The target is PTS sugar transporter subunit IIA from Eisenbacteria bacterium.

Target sequence: MTAMTLGTAPIGYDLSLCIPNLKAKGKESALAEMVSAAHLAGAIREPDLLLELLRVRERVGSTALGKGVAIPSARSVTVLAPRLVLGRTARGIEWGAADGHPVTLIFMALAPGEWREEAFHGLIARAAAVARLQRNRHRLLSAPSPEAVAEVLRGASA

Starting nanobody, numbered sequentially along the chain: QVQLVESGGGLVQAGGSLRLSCTASGRTSDIYFSAWFRQAPGKERDRVSAIDLDDGSTWYHDSVKGRFTISRDNAKNTVYLQMNSLKPEDTAVYYCAALDWSRVSPYGPEWYWGQGTQVTVSS

Every structure and outcome described here is a computer prediction, not a laboratory measurement.

The first variant carries Y107K in the binder's CDR3, where Tyr107 hydrogen-bonds through its backbone to target Arg57. The predicted effect is positive, and this variant becomes the parent sequence. Lys107 keeps the same bond, which needs no particular side chain, so the contacts do not explain the gain.

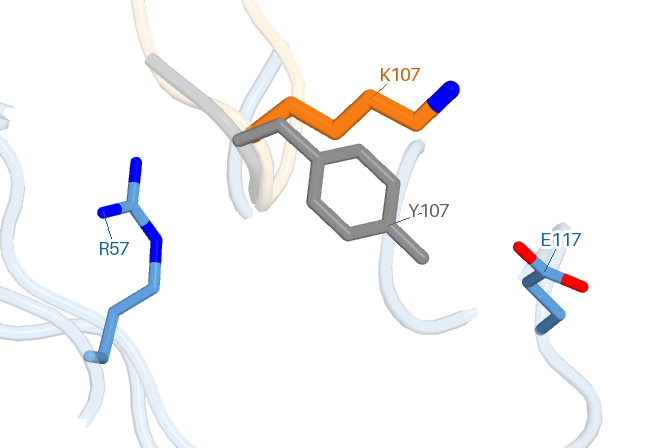
Y107K near target Arg57 and Glu117, with the old side chain gray, the new one orange and target residues blue. Here and below, any dashes link polar atoms that lie close in one sampled model; the description keeps to bonds found in a majority of the models.

G108E replaces the neighboring glycine, which only grazes target Arg57. Predicted affinity is much lower. Glu108 forms no salt bridge with the arginine, and binder Pro109 loses contact with target Ala64 and Leu65. The loop may need glycine's flexibility to hold that proline in place.

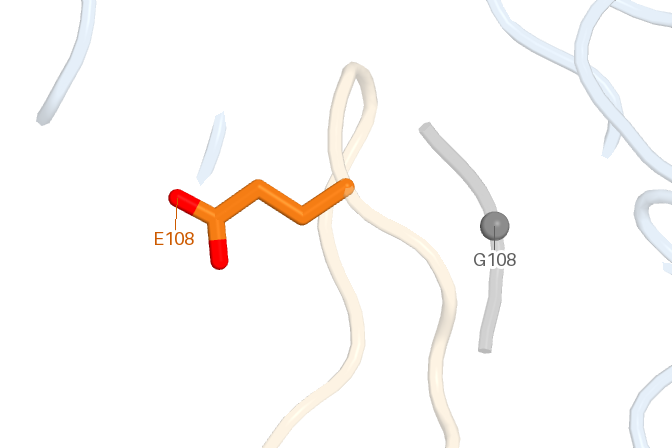
G108E, with the old binder overlaid on the new pose and no target residue close enough to draw.

S34T adds a methyl group to a CDR1 serine that has no lasting contact with the target. The edit is predicted to be tolerated, without benefit, and is not kept. Thr34 also makes no stable contact, which probably explains the lack of change.

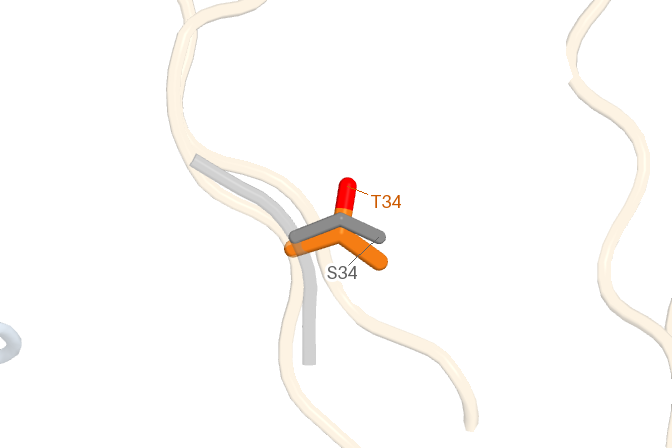
S34T, with no target residue close enough to draw.

In CDR2, Asp52 forms a salt bridge with target Lys67 while lying near the like-charged target Asp99. D52N removes its charge. This is predicted to be severely damaging, and the binder can no longer be placed reliably. In this particular parent sequence, attraction to the lysine seems to outweigh any repulsion from the aspartate.

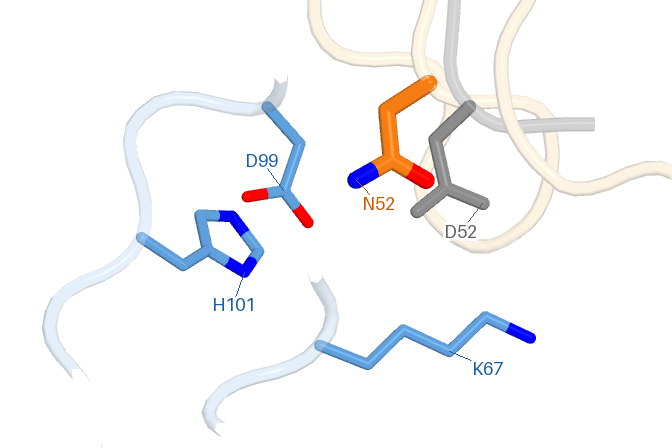
D52N beside target Lys67, Asp99 and His101.

Y32R alters a CDR1 tyrosine that hydrogen-bonds to the backbone of target Leu65 and rests against that leucine and Lys67. The edit is expected to reduce affinity sharply. No dependable binding mode emerges, plausibly because arginine gives up the aromatic ring and brings positive charge toward the lysine.

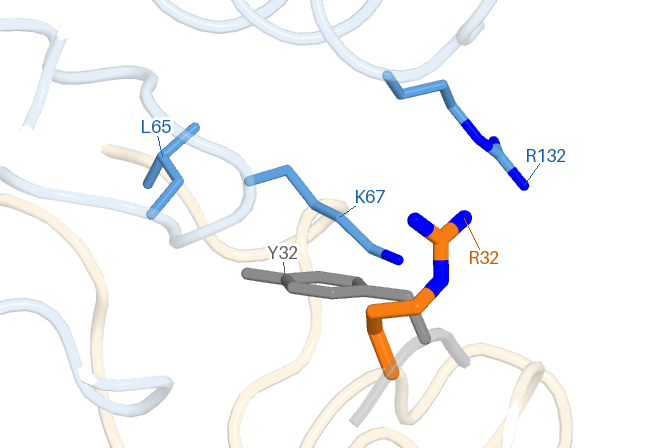
Y32R with target Leu65, Lys67 and Arg132.

Next along CDR1, Phe33 lies against target Ala98 and Asp99, and F33E makes it acidic. The predicted effect is strongly negative, leaving the arrangement of the complex uncertain. Glutamate probably covers the alanine poorly and repels the aspartate.

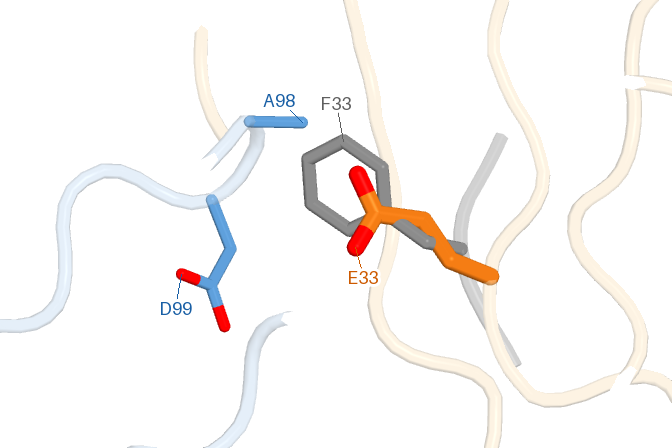
F33E beside target Ala98 and Asp99.

W101L shrinks a CDR3 tryptophan that spans target Leu65, Lys67, Ala131 and Arg132. Predicted affinity falls steeply, and the variant has no convincing docked structure. Although leucine is hydrophobic, it is likely too small to replace the broad indole ring across this surface.

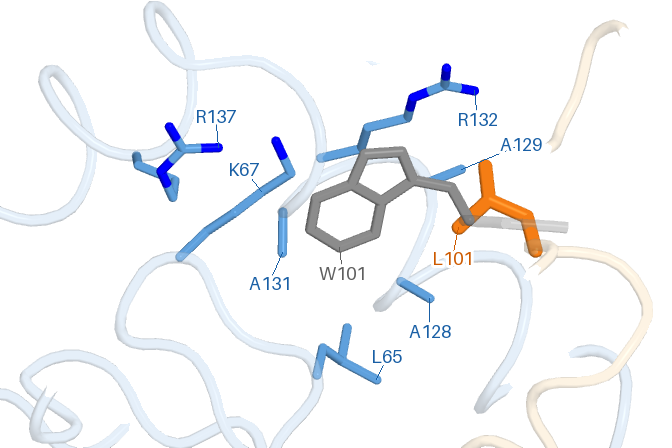
W101L amid target Leu65, Lys67, Ala128, Ala129, Ala131, Arg132 and Arg137.

F33W enlarges the binder ring that meets target Ala98 and Asp99. The edit is predicted to be highly damaging. Again the binder's placement is unclear. Aromatic character is evidently not enough, and the space beside this target loop may be too tight for tryptophan.

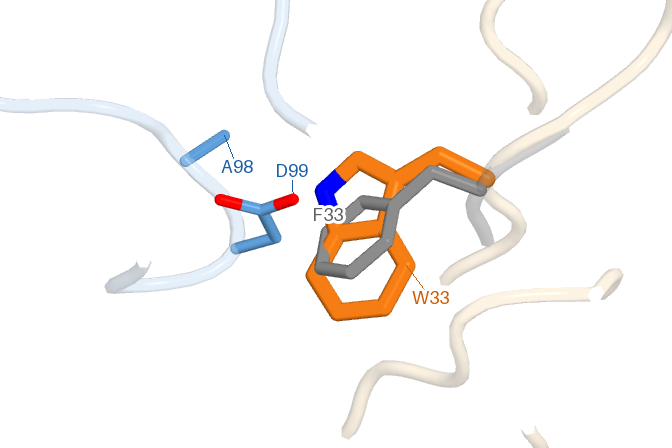
F33W next to target Ala98 and Asp99.

S102E puts an acid in place of a CDR3 serine with no persistent target contact. Predicted affinity is essentially unchanged, and the parent sequence stays. Glu102 does gain a salt bridge with target Arg132, but the attraction may only repay the cost of stripping water from the charges and immobilizing them.

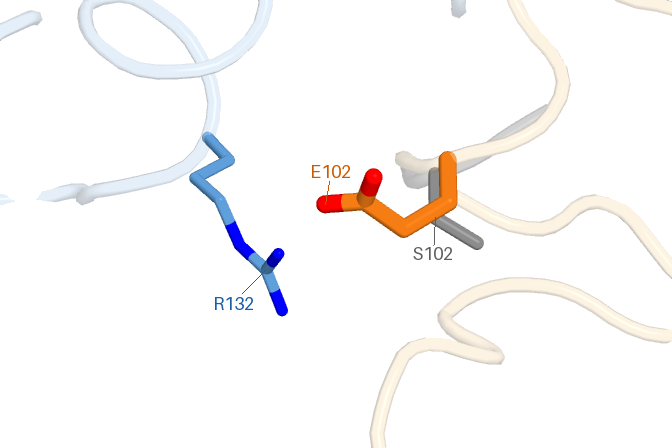
S102E with target Arg132.

Target Arg132 also forms a salt bridge with Asp30 in CDR1, which D30N neutralizes. This edit is expected to enhance affinity and joins Y107K in the parent sequence. Asn30 hydrogen-bonds to the arginine and lies against it. A neutral amide may retain a useful polar contact while being easier to desolvate than a carboxylate.

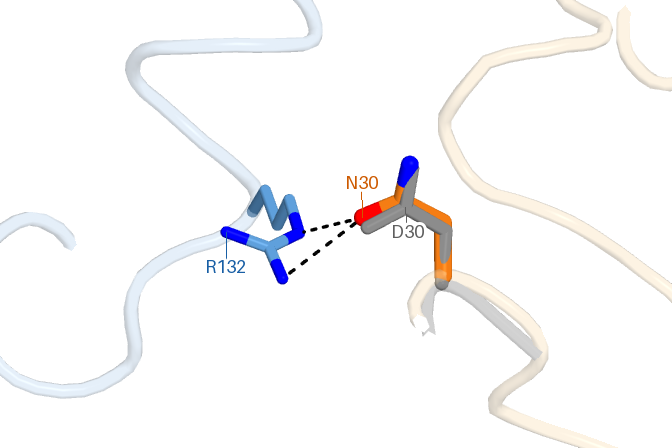
D30N beside target Arg132.

Val104 in CDR3 nestles among target Leu65, Ile124 and Ala128, and V104Y gives it a large ring. The predicted effect is markedly negative. The binder finds no trustworthy position, suggesting that tyrosine overfills this hydrophobic hollow.

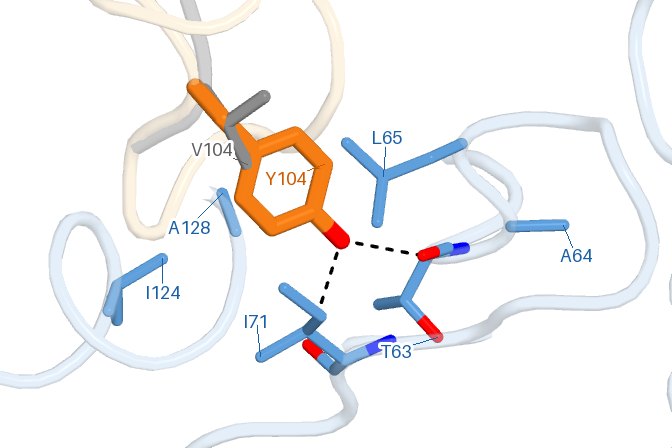
V104Y among target Thr63, Ala64, Leu65, Ile71, Ile124 and Ala128.

V104L lengthens the same valine by just one carbon within that hollow. Predicted affinity is far lower. Leu104 retains target Leu65 but loses Ile124 and Ala128, and binder Trp101 loses target Ala131. Contacts gained by binder Tyr32 with target Lys67, and by binder Arg47 with target Ala98, do not compensate. The site appears to suit valine's compact shape, with larger side chains displacing CDR3.

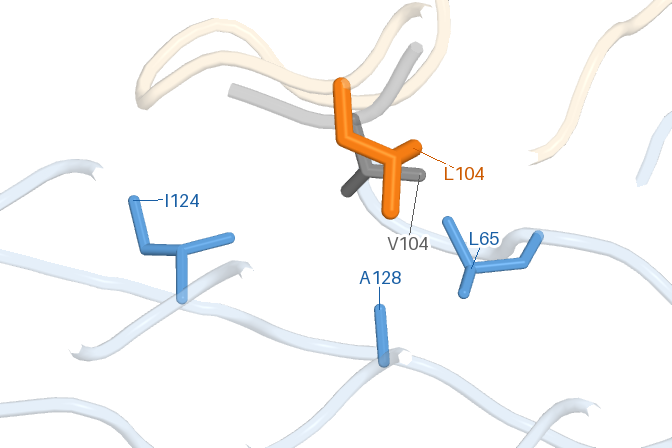
V104L with target Leu65, Ile124 and Ala128.

D54N neutralizes CDR2's Asp54, another salt-bridge partner of target Lys67. The edit is expected to reduce affinity and is dropped. Asn54 still hydrogen-bonds to the lysine, so the lost charge is the likely cause. The same substitution that helps beside target Arg132 thus does not transfer to Lys67.

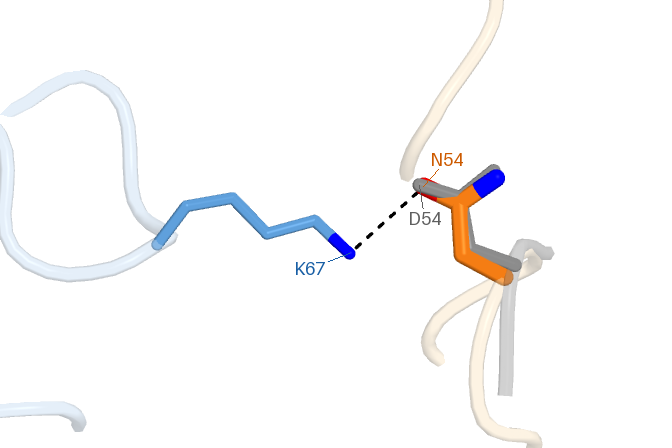
D54N beside target Lys67.

F33L exchanges the phenylalanine against target Ala98 and Asp99 for a smaller aliphatic residue. It is predicted to be advantageous, and the parent sequence now carries Y107K/D30N/F33L. Leu33 keeps both contacts, while binder Tyr32, framework Arg47 and Trp59 gain contacts with target Lys67, Ala98 and Asp99, respectively. Leucine may let its neighbors settle closer, offering a nonpolar surface without glutamate's charge or tryptophan's bulk.

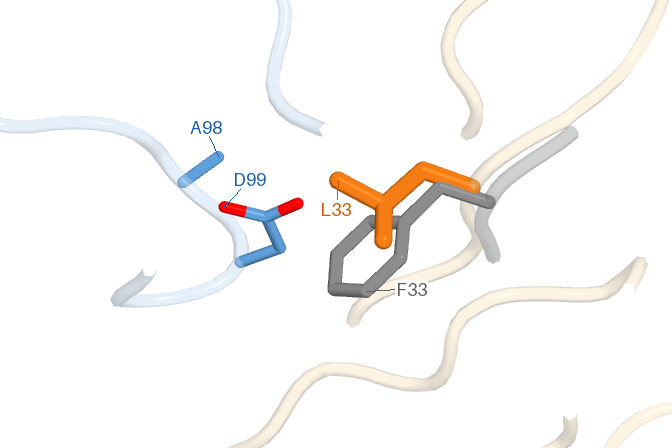
F33L against target Ala98 and Asp99.

D52E extends the binder acid that pairs with target Lys67 near Asp99. The predicted effect is negative, so aspartate remains. Glu52 preserves the salt bridge but now presses against target Asp99, and its longer reach probably crowds the like charges together.

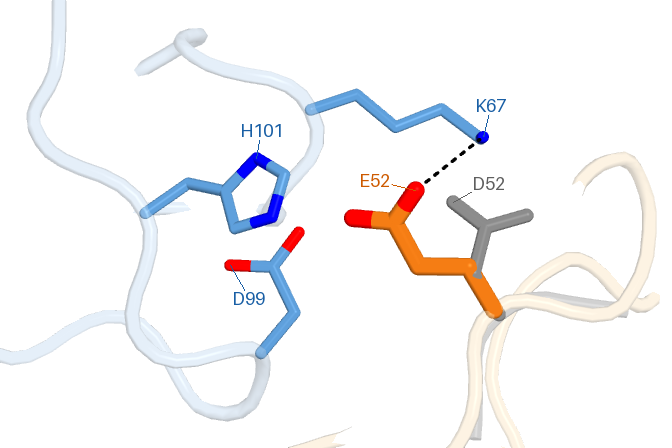
D52E with target Lys67, Asp99 and His101.

S105G removes a CDR3 side chain that only brushes target His121 and Ile124. The predicted effect is neutral, and the edit is not carried forward. Gly105 is just as lightly engaged, and binder Trp101 loses contact with target Ala131 at no evident cost. The serine hydroxyl seems to contribute little.

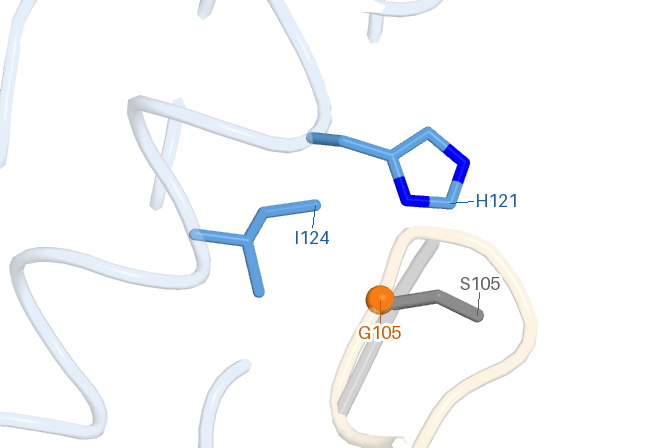
S105G near target His121 and Ile124.

D52N is now made in the parent sequence containing D30N/F33L, where Asp52 still pairs with target Lys67 and lies close to Asp99. This time it is predicted to be tolerated, though with no gain, so it is not adopted. Asn52 rests against the lysine and hydrogen-bonds to the aspartate, possibly offsetting the lost salt bridge. The intervening edits may stabilize the interface enough to permit this exchange, but neither can be credited individually. An edit's effect can depend heavily on the surrounding sequence.

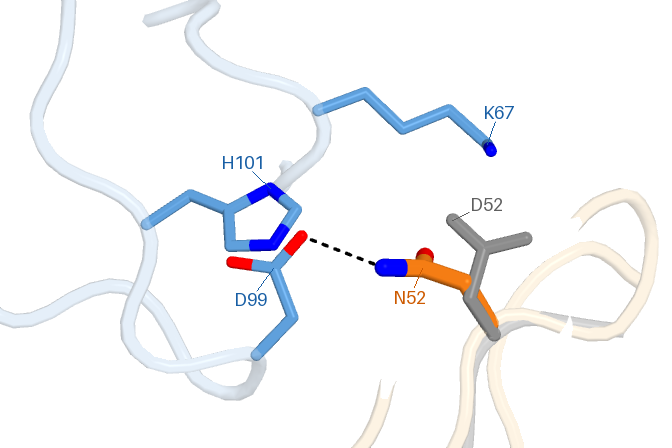
D52N in the later parent sequence, with target Lys67, Asp99 and His101.

The best design overall is Y107K/D30N/F33L. Its interface is modelled with confidence, and its predicted affinity is much higher than that of the starting nanobody.

Final sequence: QVQLVESGGGLVQAGGSLRLSCTASGRTSNIYLSAWFRQAPGKERDRVSAIDLDDGSTWYHDSVKGRFTISRDNAKNTVYLQMNSLKPEDTAVYYCAALDWSRVSPKGPEWYWGQGTQVTVSS

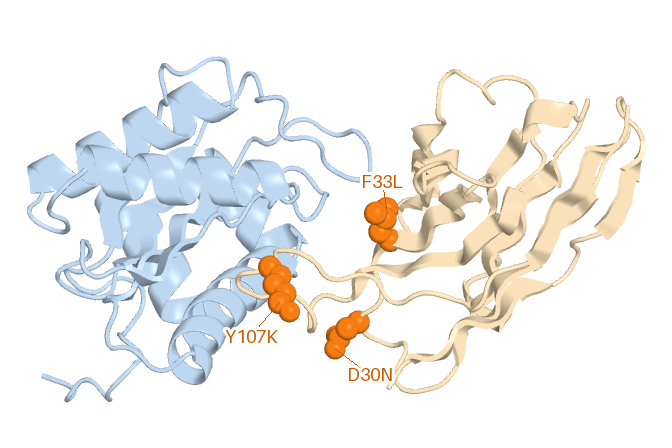
The final complex, with the target pale blue, the binder pale orange and side chains that differ from the start shown as orange spheres.

Against this target, the predictions favor closely fitted side chains around target Leu65 and Lys67: tyrosine at binder position 32, a broad tryptophan at 101 and a compact valine at 104. Target Lys67 is best met by short acids at binder positions 52 and 54, although 52 accepts asparagine in the improved background. The target's Ala98–Asp99 loop prefers a medium-sized hydrophobic residue at binder position 33, supported by binder Arg47, Trp59 and Trp111. At target Arg132, a neutral amide at binder position 30 is favored, and an added salt bridge offers no predicted gain.

In CDR3, the backbones of Pro106 and Lys107 bond to target Arg57, with lysine favored over tyrosine for reasons the contacts leave open. Binder Pro106 also covers target Phe120, His121 and Ile124, while Gly108 appears to keep binder Pro109 against target Thr63, Ala64 and Leu65. The predictions argue against extra bulk at binder positions 33, 104 and 108, a smaller residue at 101, positive charge at 32, loss of charge at 54, and acids that crowd target Asp99.